Designing a minibinder against an Actinomycetes DUF1707 domain-containing protein

Target sequence: MSAPENPPSLRASDADRDRTIDVLRGAVSDGRLDPAEFDERLTAALTARTMEALSALTADLGASPAVSPPAVPVPDRLTIRERHGSVRREGPWTLPRRLEVRTAWSGVLLDLTSAVRGASELVIELKVSGGAIELLLAPGMEVDANELSARHSAVSIDRAPGDNVPETLRVRVVGRIKHGHLVARWQGRD

Starting binder: SNYSRELDEPLTPEQWETVARIFDLFYSQEPITAEGFEEFMRMIYEAYERGGMEELERILRALQ

All structures and binding outcomes described here are computed predictions, not measurements.

1. Problem: In the binder's second helix, Phe37 rests against target Trp105, Ser106, Gly131 and Ala132. What follows from changing phenylalanine 37 to arginine? Solution: The modelled interface deteriorates sharply, and the binder cannot be placed reliably. This largely uncharged patch probably suits an aromatic ring better than a buried charge.

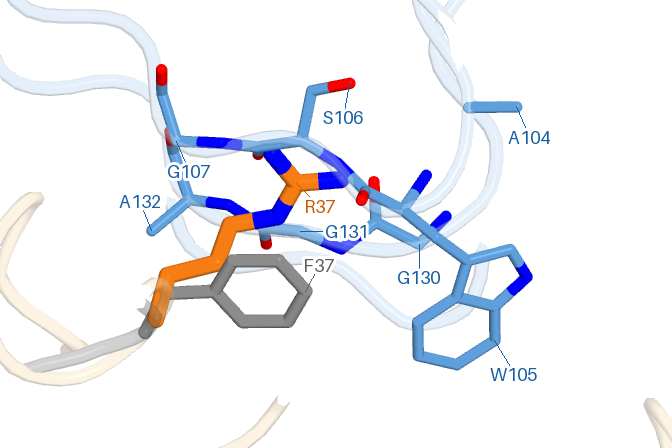
Phenylalanine 37 to arginine, overlaid on the baseline pose near target Trp105 and Ala132, with the old side chain gray, the new one orange and target residues blue. Only one of the repeated predictions is pictured each time, with dashes for its possible hydrogen bonds; the discussion ignores those that don't recur across predictions.

2. Problem: Glu17, in the binder's first helix, has no lasting target contact. Does changing glutamate 17 to lysine matter? Solution: The prediction is essentially unchanged, and the baseline stays. Lys17 also finds no partner, which may explain the tolerance. Elsewhere, binder Tyr3 meets target His84 and Gly85, and binder Glu38 forms a salt bridge with target Arg88, without evident benefit.

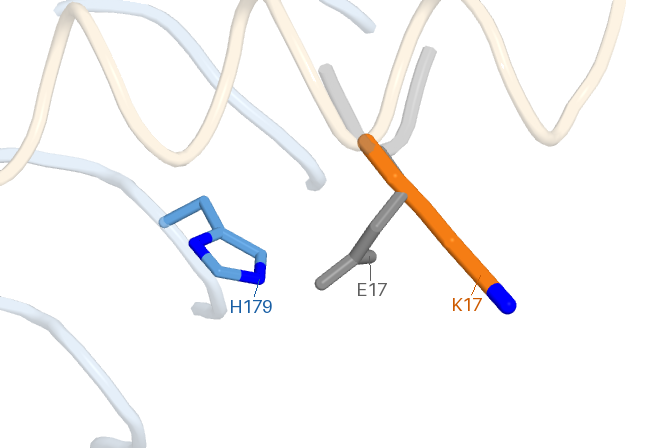
Glutamate 17 to lysine, with target His179.

3. Problem: First-helix Ala20 sits against target Trp105 and His179. How does alanine 20 to aspartate fare? Solution: The substitution is computed to be unfavorable. No dependable binding arrangement emerges, perhaps because a carboxylate is costly to strip of water beside these rings.

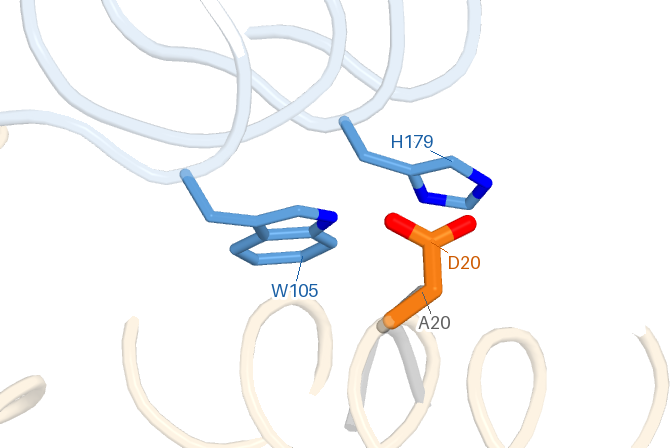
Alanine 20 to aspartate, overlaid on the baseline pose beside target Trp105 and His179.

4. Problem: In the binder's connecting loop, Pro31 contacts target Ala154, Ser156, His181 and Val183. What does proline 31 to glycine do? Solution: The modelled interface improves, and this candidate becomes the baseline. Gly31 only grazes those residues, but binder Tyr27 gains a backbone hydrogen bond to target His181. A more flexible loop may settle better along the target strand.

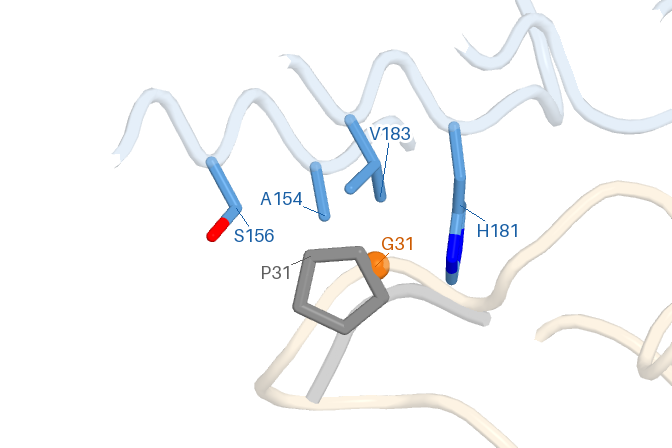
Proline 31 to glycine, with target Ala154, Ser156, His181 and Val183.

5. Problem: Ser1, at the binder's tip, brushes target Arg88 and Glu90. What comes of serine 1 to glycine? Solution: The computed effect is neutral, so serine stays. Gly1 holds no steady contact, suggesting that those light touches contribute little.

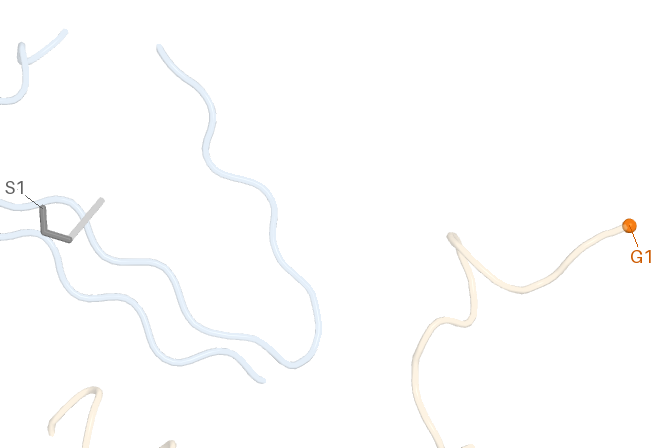
Serine 1 to glycine, with the old binder superimposed on the new pose.

6. Problem: With binder Ala20 again facing target Trp105 and His179, what about alanine 20 to tryptophan? Solution: The modelled interface deteriorates. Trp20 touches both partners, but binder Phe23 loses contact with target His179. Together with the aspartate result, this suggests a space best suited to a small, uncharged side chain.

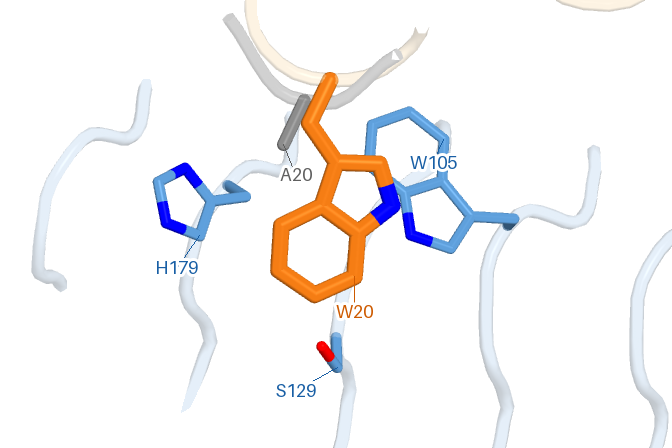
Alanine 20 to tryptophan, with target Trp105, Ser129 and His179.

7. Problem: First-helix Phe23 lies against target Trp105, His179 and His181, while binder loop residue Tyr27 touches His181 and forms a backbone hydrogen bond with it. What if phenylalanine 23 to leucine accompanies tyrosine 27 to leucine? Solution: The pair is computed to be strongly unfavorable, leaving the binder's placement uncertain. Lost aromatic packing is a plausible cause, though this candidate cannot apportion the blame.

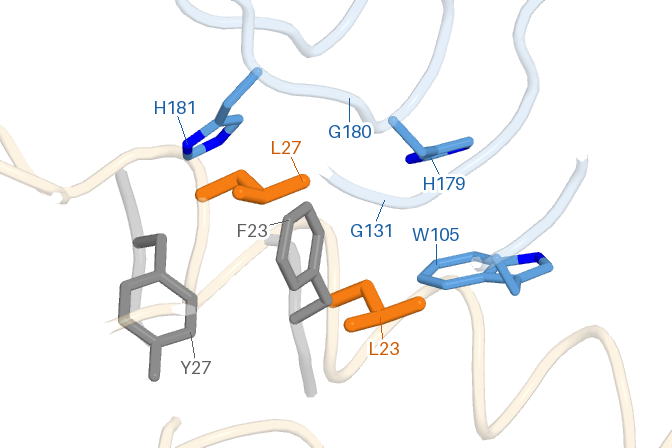
Phenylalanine 23 to leucine and tyrosine 27 to leucine, overlaid on the baseline pose near target Trp105, His179 and His181.

8. Problem: Binder loop residue Asp8 has no stable target partner. Second-helix Ala34 touches target Gly107, Val108 and Leu109, with a backbone hydrogen bond to Glu134. How do aspartate 8 to serine and alanine 34 to methionine fare together? Solution: They are computed to be favorable, and both enter the baseline. Ser8 remains unengaged, while Met34 keeps alanine's contacts and reaches target Ser86 and Arg88. Binder Phe37 also gains target Gly107. Methionine's broader coverage of the strands may help, although neither substitution is tested alone.

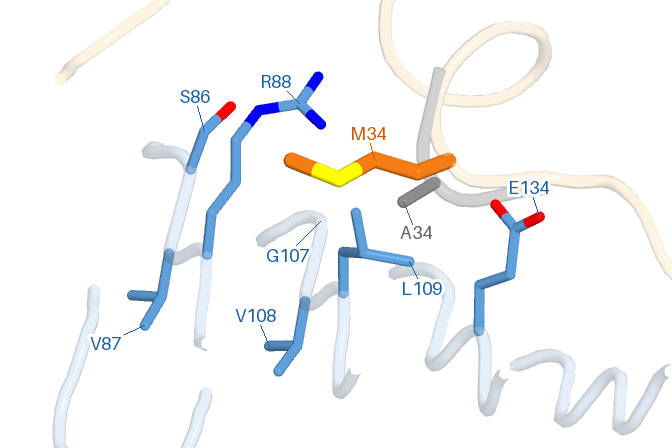
Alanine 34 to methionine, with target Ser86, Arg88, Leu109 and Glu134.

9. Problem: In the binder's second helix, Met41 skims target Trp105 and Tyr45 skims target His84. What results from methionine 41 to leucine plus tyrosine 45 to glutamine? Solution: The modelled interface deteriorates. Leu41 still skims Trp105, and Gln45 has no persistent contact. These small contact changes do not clearly explain the result.

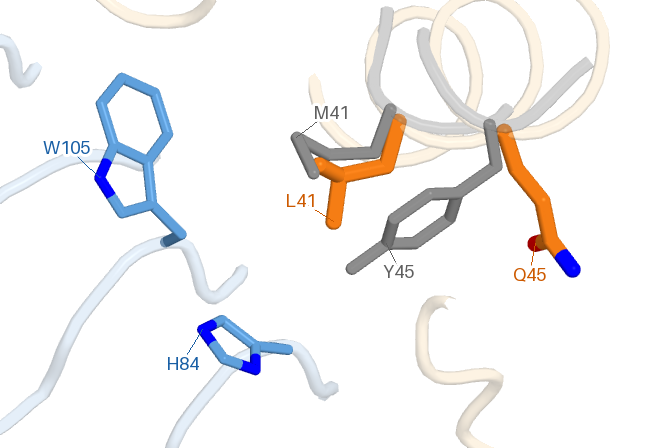
Methionine 41 to leucine and tyrosine 45 to glutamine, with target His84 and Trp105.

10. Problem: First-helix Trp16 leans on target His84 and Trp105. What is the effect of tryptophan 16 to leucine? Solution: The prediction holds level, and the baseline is kept. Leu16 retains both partners, and binder Tyr3 gains a hydrogen bond to the backbone of target Trp105. An aromatic ring appears dispensable here.

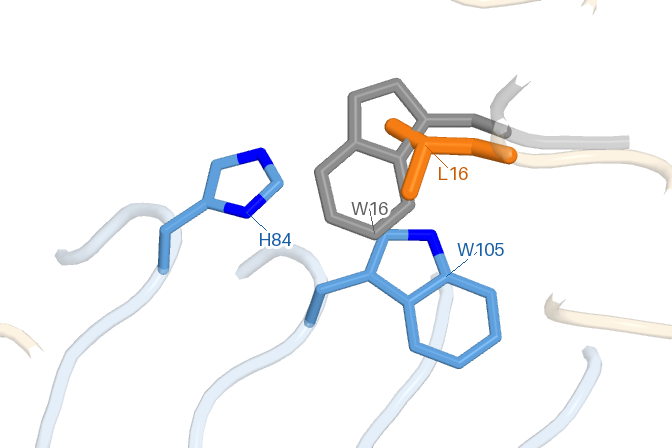
Tryptophan 16 to leucine, with target His84 and Trp105.

11. Problem: Binder Tyr45 only just reaches target His84. How does tyrosine 45 to phenylalanine compare? Solution: It is computed to be neutral and is not adopted. Phe45 keeps the glancing contact, and binder Met41 settles against target Trp105. The hydroxyl seems to add little in this baseline.

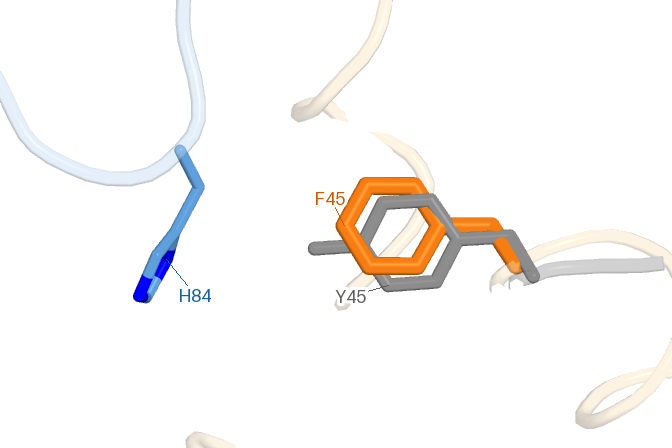
Tyrosine 45 to phenylalanine, with target His84.

12. Problem: Binder Phe23 contacts target Trp105, His179 and His181, and second-helix Glu38 hydrogen-bonds to target Ser86. What happens with phenylalanine 23 to leucine and glutamate 38 to histidine? Solution: The modelled interface deteriorates greatly, with no trustworthy pose remaining. Disturbing two separate attachment points may be more than the binder can absorb.

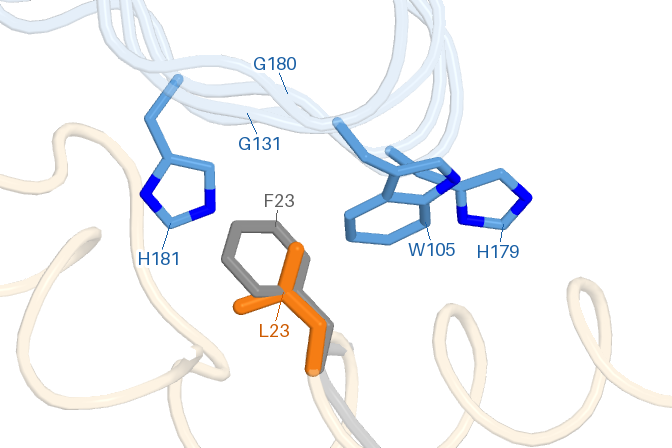
Phenylalanine 23 to leucine, overlaid on the baseline pose near target Trp105, His179 and His181.

13. Problem: Binder loop residue Ile32 touches target His181 and makes a backbone hydrogen bond to it. What does isoleucine 32 to valine change? Solution: The computed outcome is much the same, so isoleucine remains. Val32 preserves both interactions, which apparently do not need the extra carbon.

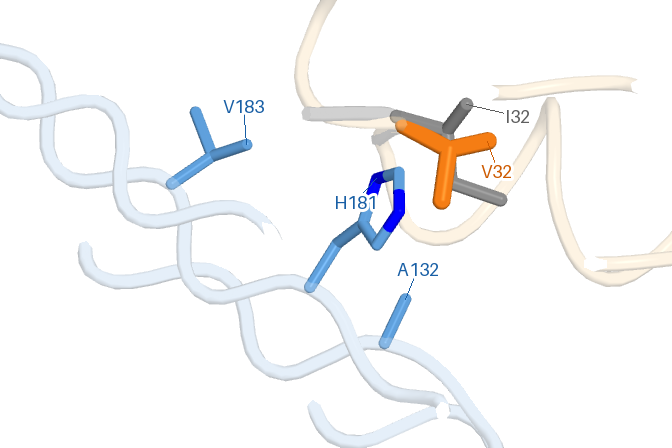
Isoleucine 32 to valine, with target Ala132, His181 and Val183.

14. Problem: Binder Phe23 spans target Trp105, His179 and His181. What does phenylalanine 23 to leucine do alone? Solution: It is computed to be unfavorable. Leu23 keeps Trp105 and His181 but misses His179. Although binder Ile32 gains target Ala132, binder Asp24 loses its hydrogen bond to His179, and binder Tyr27 and Ile32 lose their backbone bonds to His181. The phenyl ring probably helps keep these polar partners aligned.

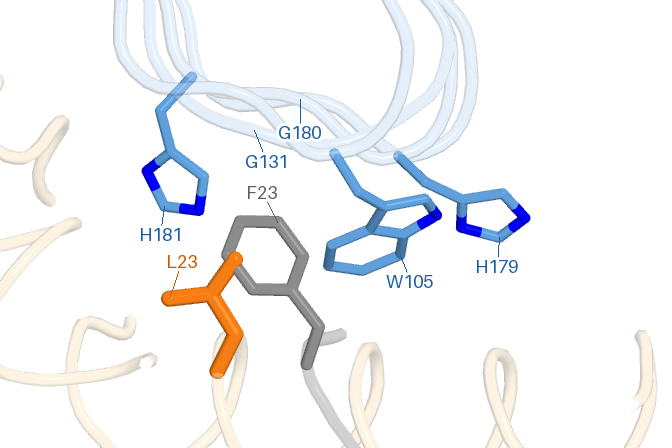
Phenylalanine 23 to leucine, with target Trp105, His179 and His181.

15. Problem: Binder Glu38 hydrogen-bonds to target Ser86. What follows from glutamate 38 to aspartate? Solution: The modelled interface deteriorates. Asp38 carries the same charge but makes no consistent contact, probably because it is too short to reach.

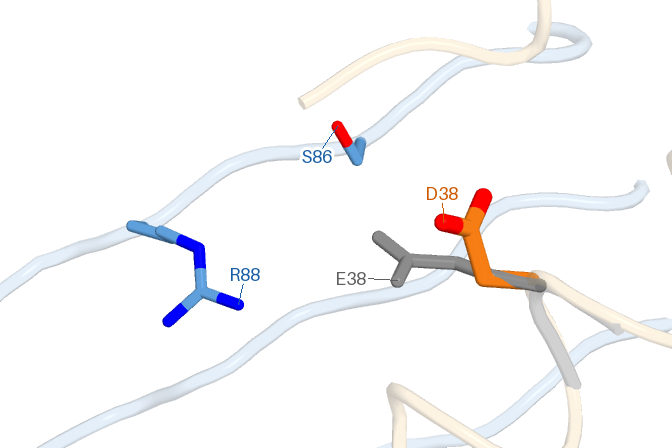
Glutamate 38 to aspartate, with target Ser86 and Arg88.

16. Problem: Binder Ile32 meets target His181 through packing and a backbone hydrogen bond, while binder Tyr45 grazes target His84. How do isoleucine 32 to threonine and tyrosine 45 to arginine fare? Solution: The prediction scarcely moves, and neither is kept. Thr32 retains both interactions, perhaps through its similar branching, and Arg45 has no regular partner. Binder Tyr27 and Glu30 lose backbone hydrogen bonds to target His181, so the contacts do not fully explain the tie.

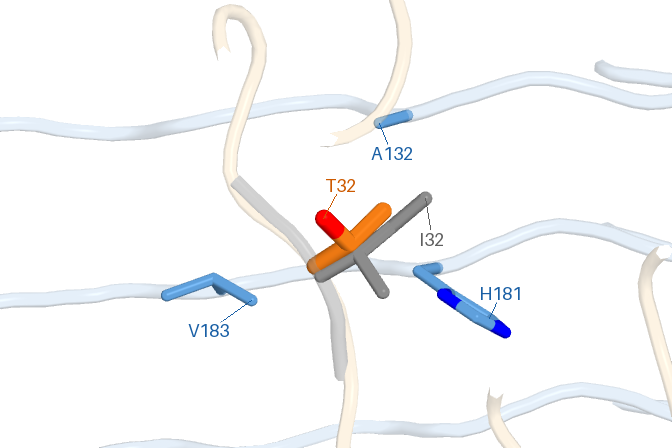
Isoleucine 32 to threonine, with target Ala132, His181 and Val183.

17. Problem: Binder Trp16 rests on target His84 and Trp105. What comes of tryptophan 16 to methionine? Solution: The modelled interface improves greatly, making this the baseline. Met16 keeps both partners. Binder Tyr3 gains a hydrogen bond to target Ser86, binder Pro10 meets target His84, and target Trp105 gains binder Met41 while losing binder Val19. Since leucine brings no gain, methionine's slim, unbranched chain may be what lets its neighbors close in.

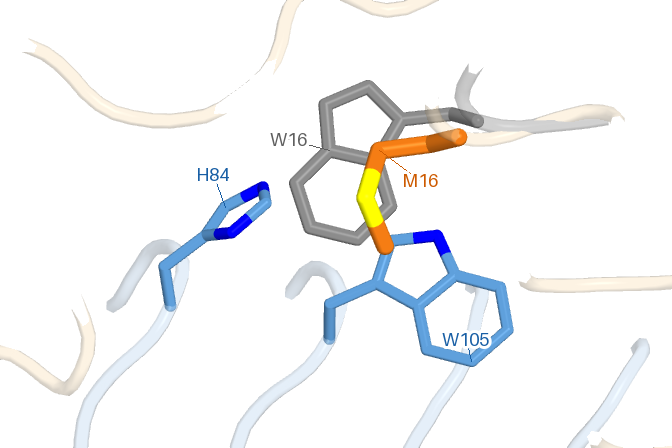
Tryptophan 16 to methionine, with target His84 and Trp105.

Candidate 17 is the best design overall and is computed to be far more favorable than the start. It carries aspartate 8 to serine, tryptophan 16 to methionine, proline 31 to glycine and alanine 34 to methionine.

Final binder: SNYSRELSEPLTPEQMETVARIFDLFYSQEGITMEGFEEFMRMIYEAYERGGMEELERILRALQ

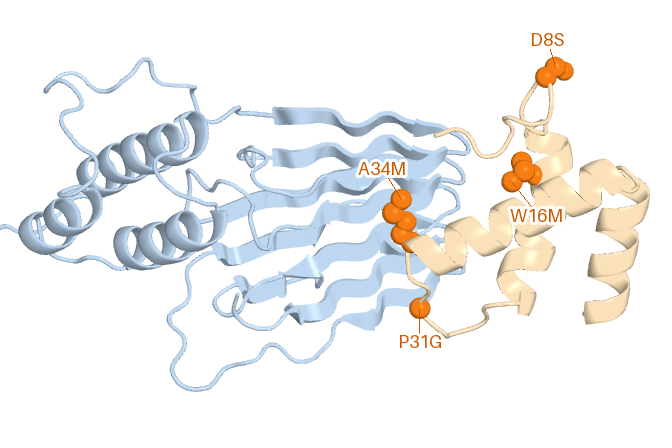
The final complex, with the target pale blue, the binder pale orange and side chains that differ from the start as orange spheres.

The predictions favor a binder that covers the target's His84, Trp105, His179 and His181 rings with well-fitted nonpolar side chains: flexible methionine at binder position 16, small alanine at 20, and phenylalanine at 23 and 37. They also favor glycine at 31, in a loop that makes backbone hydrogen bonds to target His181. In the second helix, glutamate at 38 has the length to reach target Ser86 and Arg88, and methionine at 34, favored in combination with serine at 8, extends across the neighboring strands.

Binder positions 1, 17 and 32 tolerate the substitutions tried, as does 45 with phenylalanine. The predictions argue against aspartate or bulk at 20, leucine at 23, arginine at 37, a shorter acid at 38, and leucine at 41 paired with glutamine at 45.